User: What surface of this Rhodococcus erythropolis group glyoxalase does my antibody Fv cover?

Target: MAFDISALNPKQQEVVAFWQGYNVPGEWRLGATDERGATEVFMKGDGFEWSILIEPNGEMATQERRDGGEWETGIEI

Starting design: VH: EVQLVESGGGLVQPDGSLRLSCAVSGYTFATFIPDNWIRQAPGKGLEWVASVVETGSAYYNPSVKGRITISRDDSKNTFYLQMNSLRAEDTAVYYCARTLVGEDNTLEDVWGQGTLVTVSS VL: DIQLTQSPSSLSASVGDRVTITCRASQSLSELASLGLNWYQQKPGKAPKLLIYAASTLQSGVPSRFSGSGSGTDFTLTISSLQPEDFATYYCQQDDFYSQTFGQGTKVEIK

Model: It covers a helix spanning Pro10 to Tyr22 and strands bearing Trp50, Met60 and Glu64. All structures and outcomes here are computed, not measured. Binder residues are marked HC (heavy chain) or LC (light chain), and unmarked residues are the target's. Numbering is sequential along each chain.

User: LC Gly36 only grazes Tyr22. What does LC G36D do?

Model: It is predicted to impair binding severely. No reliable pose emerges, so the cause is uncertain, but a charged side chain may fit poorly against this aromatic patch.

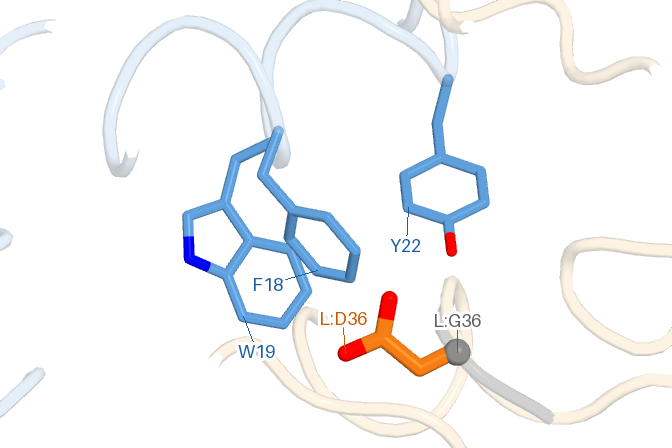
LC G36D overlaid on the earlier pose near Phe18, Trp19 and Tyr22, with the old side chain gray, the new orange and target residues blue. These views use one predicted model apiece and draw its polar contacts as dashes; the text goes by what most predictions agree on, which may be fewer bonds.

User: And LC E31S + LC L32F + LC D95S?

Model: LC Glu31 contacts Glu64 and Arg66, LC Leu32 nestles among Trp19, Trp50, Ile52, Thr62 and Ile75, and LC Asp95 meets Phe18. The variant ranks far lower. LC Ser31 hydrogen-bonds to Trp50 and Glu64, but LC Phe32 loses a backbone bond to Glu64 and LC Ser95 leaves Phe18. No single replacement can be blamed.

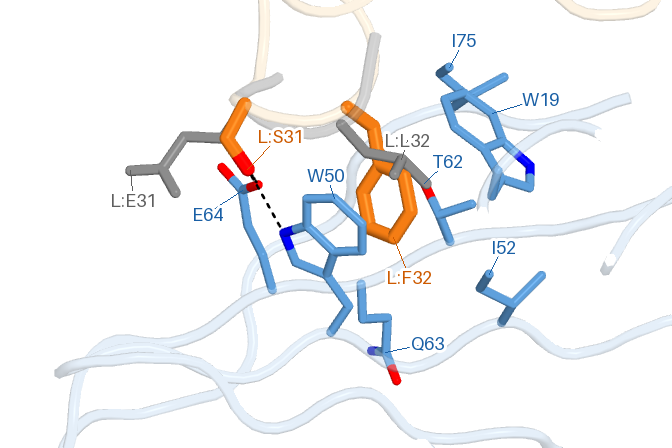
LC E31S + LC L32F near Trp19, Trp50 and Glu64.

User: What about HC T106S, where threonine brushes Asn23?

Model: Predicted binding is essentially unchanged. Serine makes no lasting contact, suggesting a peripheral position.

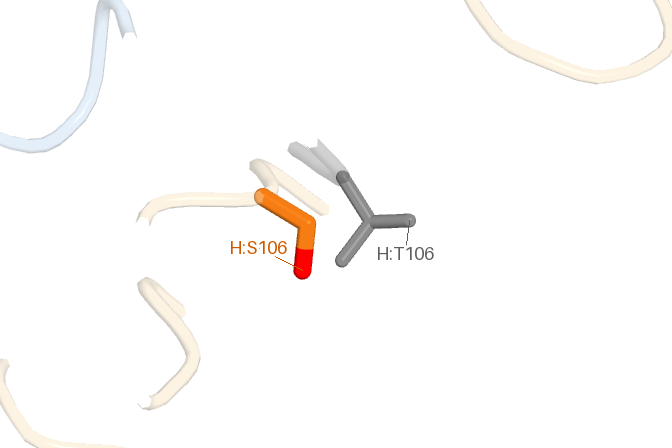
HC T106S, with no target residue near enough to draw.

User: LC Leu35 rests against Trp19, Tyr22, Val24 and Trp50. How does LC L35G fare?

Model: It is predicted to bind more weakly. Glycine only skims Tyr22 and Asn23, and the lost hydrophobic packing probably outweighs new hydrogen bonds from HC Asn105.

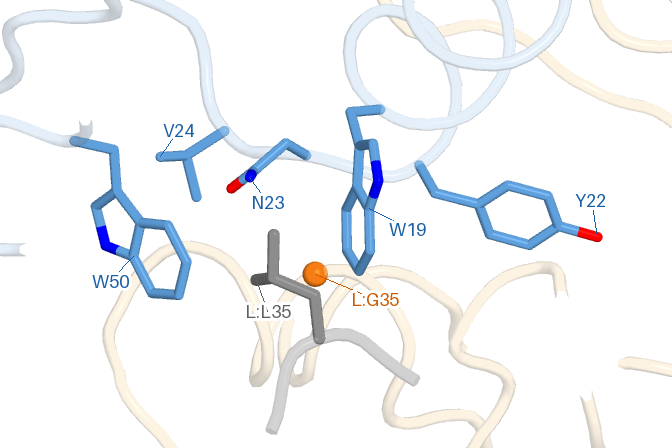
LC L35G beside Trp19, Tyr22, Val24 and Trp50.

User: And LC F97Y, where phenylalanine touches Glu14, Val15 and Phe18?

Model: That ranks lower. Tyrosine keeps Val15 and Phe18 but loses Glu14, perhaps because its hydroxyl is hard to accommodate.

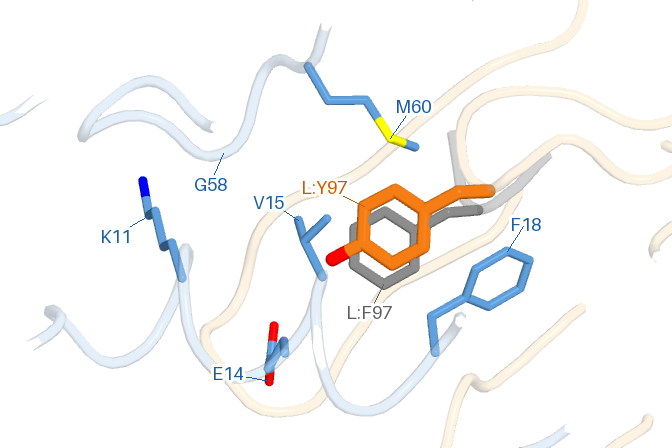
LC F97Y near Glu14, Val15 and Phe18.

User: What happens with LC E31I?

Model: LC Glu31 forms a salt bridge with Arg66 but sits near the negative Glu64. The replacement is predicted to improve binding, giving the best design so far, on which the next variant builds. Isoleucine keeps the backbone bond to Glu64 and lies against Phe48, Trp50, Glu64 and Arg66. Added packing and relief from repulsion likely outweigh the lost salt bridge.

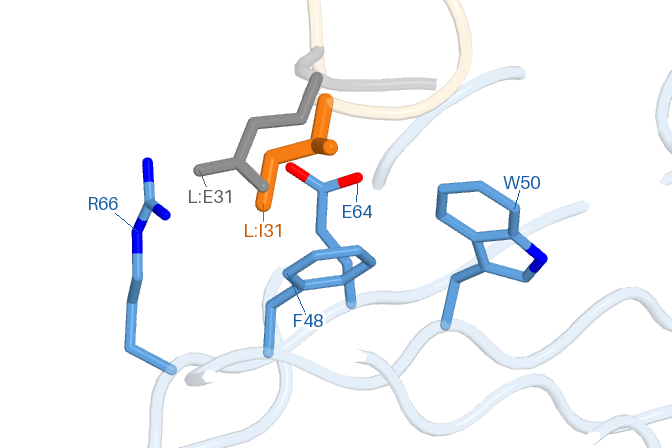
LC E31I among Phe48, Trp50, Glu64 and Arg66.

User: How about LC Y98Q?

Model: LC Tyr98 hydrogen-bonds to the backbones of Gly58 and Met60 and also contacts Glu59 and Ile77. This variant ranks lower. Glutamine retains only the Gly58 bond, suggesting that the ring's packing matters.

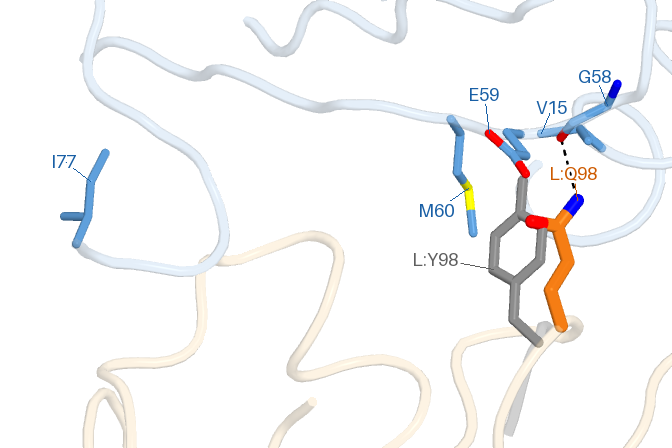
LC Y98Q near Gly58, Glu59, Met60 and Ile77.

User: And LC Y98L, at the same tyrosine?

Model: It is predicted to bind more weakly. Leucine touches Met60 and Ile77 but makes neither hydrogen bond. Tyrosine apparently suits this site by supplying both packing and a polar tip.

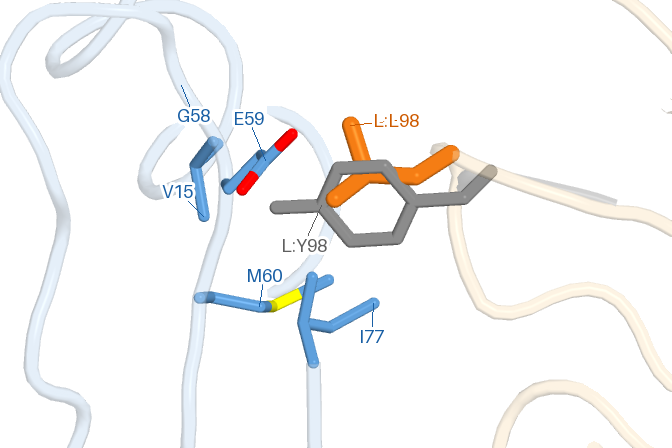
LC Y98L near Gly58, Met60 and Ile77.

User: What of HC T55N + LC G36I + LC Y53W?

Model: HC Thr55 touches Pro10 and Lys11 and hydrogen-bonds to Glu14, LC Gly36 grazes Trp19 and Tyr22, and LC Tyr53 meets Tyr22. The combination ranks much lower. HC Asn55 keeps only Glu14 packing, LC Ile36 presses on Phe18, Trp19 and Tyr22, and LC Trp53 stays on Tyr22. Lost hydrogen bonds or crowding could be responsible.

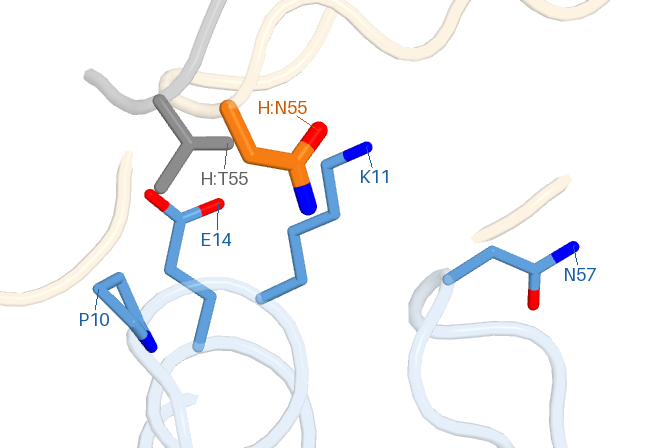
HC T55N near Pro10, Lys11 and Glu14.

User: And HC F32N + LC L35Y + LC Y53E?

Model: HC Phe32 touches Glu14 and Ala17, LC Leu35 occupies its hydrophobic patch, and LC Tyr53 meets Tyr22. The variant ranks about level and is not kept. HC Asn32 loses contact, LC Tyr35 holds Val24 and Trp50, and LC Glu53 still reaches Tyr22. These positions seem to allow some variation, though opposing effects could cancel.

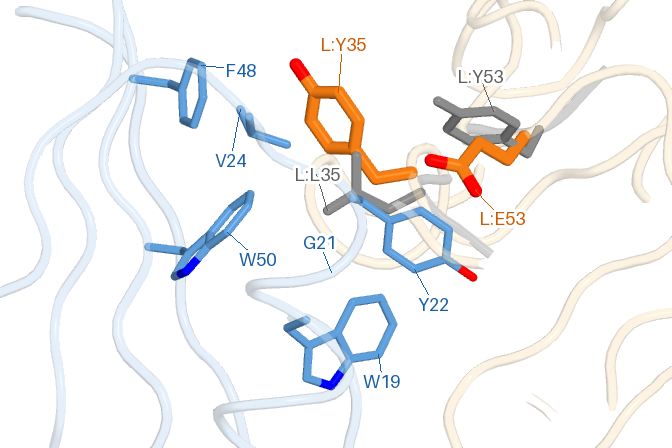
LC L35Y + LC Y53E near Tyr22, Val24 and Trp50.

User: What does LC S30A + LC L32P + LC A54I do?

Model: LC Ser30 contacts Gly74, LC Leu32 fills the pocket by Trp19 and Trp50, and LC Ala54 brushes Tyr22. The replacements are predicted to impair binding greatly. LC Ile54 settles against Tyr22, but LC Ala30 and LC Pro32 scarcely reach the target. Emptying the pocket is a plausible cause, although it is not isolated here.

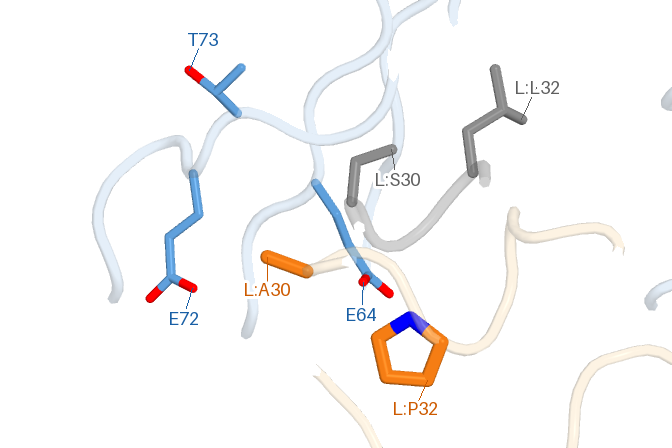
LC S30A + LC L32P near Glu64, Glu72 and Thr73, with the old binder overlaid on the new pose.

User: LC Asp96 lightly touches Phe18, Trp19, Met60 and Ile77. What about LC D96N?

Model: The ranking hardly moves, so aspartate stays. Asparagine leans on Trp19 while LC Ser30 loses Gly74, possibly an even trade.

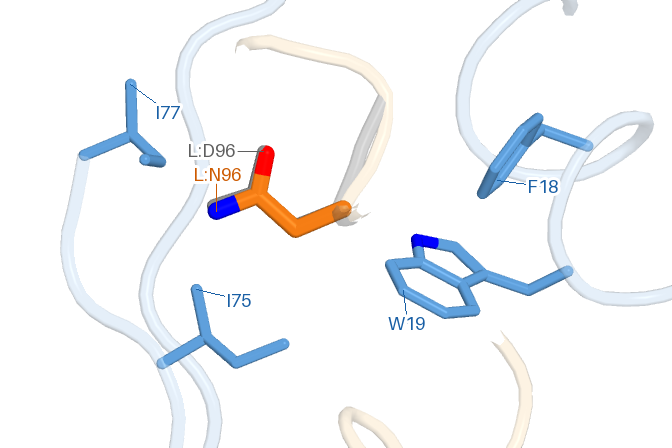
LC D96N near Phe18, Trp19 and Ile77.

User: And HC T55N + LC I31K + LC L32W?

Model: HC Thr55 grips the helix at Glu14, LC Ile31 covers Phe48, Trp50, Glu64 and Arg66, and LC Leu32 fills its pocket. This variant is predicted to bind far more weakly. HC Asn55 still bonds to Glu14, but LC Lys31 and LC Trp32 both lose backbone bonds to Glu64. The tryptophan reaches Trp28 and Met43, and its bulk may displace the loop, though any of the three could contribute.

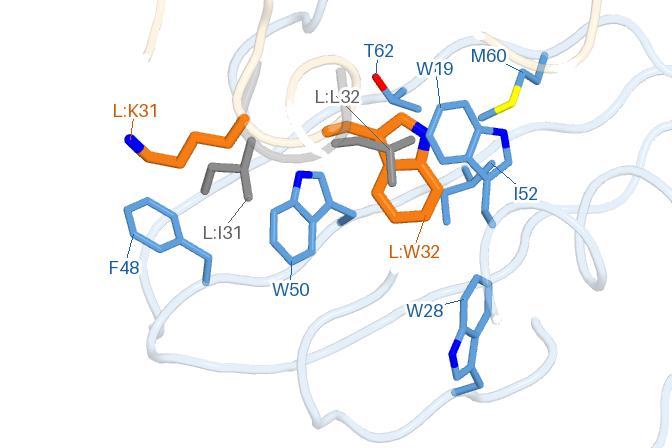
LC I31K + LC L32W among Trp19, Trp28, Phe48 and Trp50.

User: HC Glu54 makes a backbone bond to Glu14, close to its like charge. How does HC E54L fare?

Model: It ranks about the same and is not adopted. Leucine keeps that bond and removes the charge, so the repulsion probably costs little.

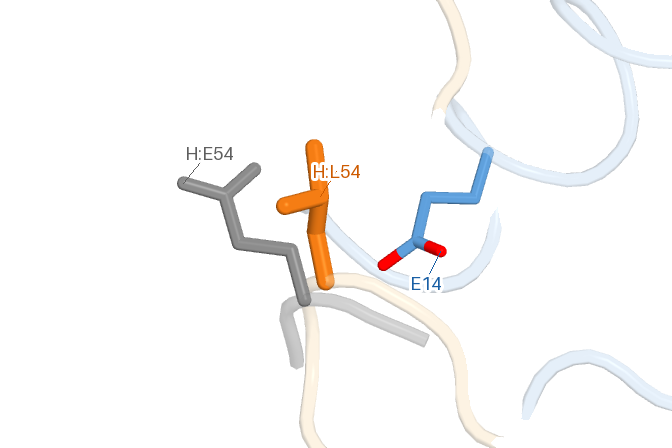
HC E54L beside Glu14.

User: What about HC A30G + HC V53S + LC D96N?

Model: HC Ala30 has no stable contact, HC Val53 rests on Glu14, and LC Asp96 skims the Trp19 area. The variant is predicted to bind more tightly and becomes the best design so far. HC Gly30 remains out of contact, HC Ser53 hydrogen-bonds to Glu14, and LC Asn96 meets Trp19. HC Thr55 and HC Ser57 gain bonds to Lys11. Since LC D96N alone changes little, the HC replacements probably matter, perhaps because a hydroxyl suits Glu14 better than valine does.

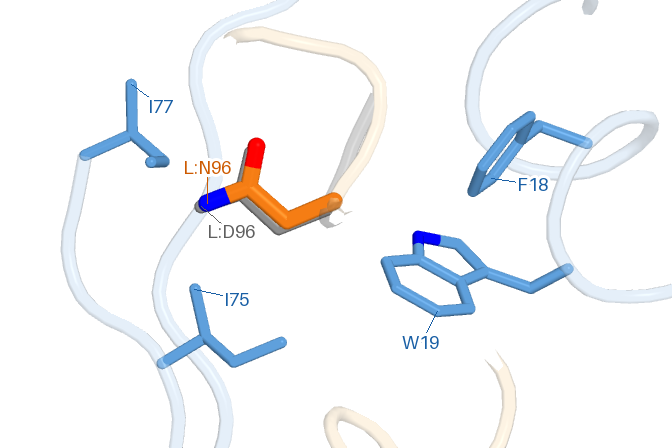
LC D96N beside Phe18, Trp19, Ile75 and Ile77.

User: On that design, what does LC L32V do in the leucine's pocket?

Model: It ranks lower. Valine retains Trp19, Trp50, Ile75 and the Glu64 backbone bond, but seems too short to reach Ile52 and Thr62.

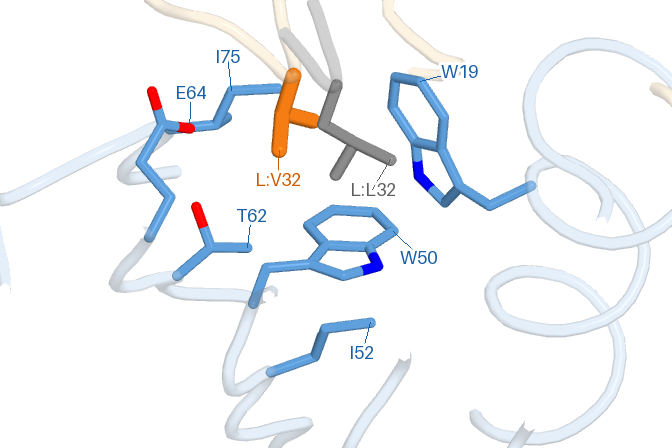
LC L32V among Trp19, Trp50, Ile52 and Thr62.

User: Which design ranks highest overall?

Model: The one carrying HC A30G + HC V53S + LC E31I + LC D96N. It ranks far higher than the start, with a confidently predicted interface.

Final design: VH: EVQLVESGGGLVQPDGSLRLSCAVSGYTFGTFIPDNWIRQAPGKGLEWVASVSETGSAYYNPSVKGRITISRDDSKNTFYLQMNSLRAEDTAVYYCARTLVGEDNTLEDVWGQGTLVTVSS VL: DIQLTQSPSSLSASVGDRVTITCRASQSLSILASLGLNWYQQKPGKAPKLLIYAASTLQSGVPSRFSGSGSGTDFTLTISSLQPEDFATYYCQQDNFYSQTFGQGTKVEIK

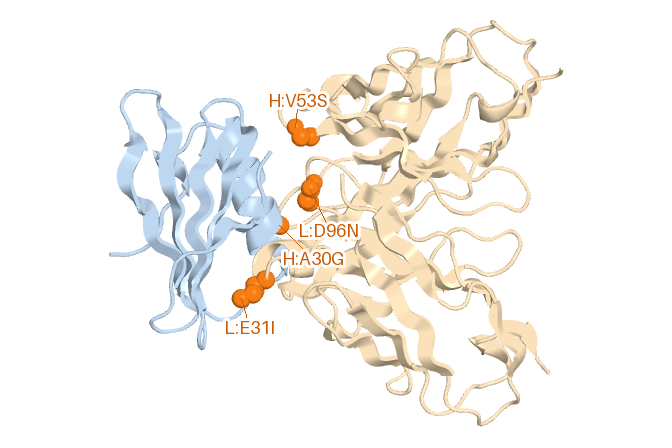
The final complex, with the target pale blue, the binder pale orange and side chains that differ from the start as orange spheres.

User: What does this target want from a binder?

Model: The predictions favor hydrophobic side chains around Trp19, Phe48 and Trp50: isoleucine at LC 31, leucine at LC 32 and a substantial side chain at LC 35, with the backbone bonds to Glu64 intact. They also favor LC Phe97 against the helix and LC Tyr98 for combined packing and hydrogen bonding. Small hydroxyl side chains at HC 53, 55 and 57 appear to suit Lys11 and Glu14, though their separate contributions are unresolved.

They argue against aspartate in place of LC Gly36, an acid at LC 31, shortening LC Leu32 or LC Leu35, and adding a hydroxyl to LC Phe97. Aromatics or proline at LC 32 also look unfavorable, although that evidence comes only from combined replacements.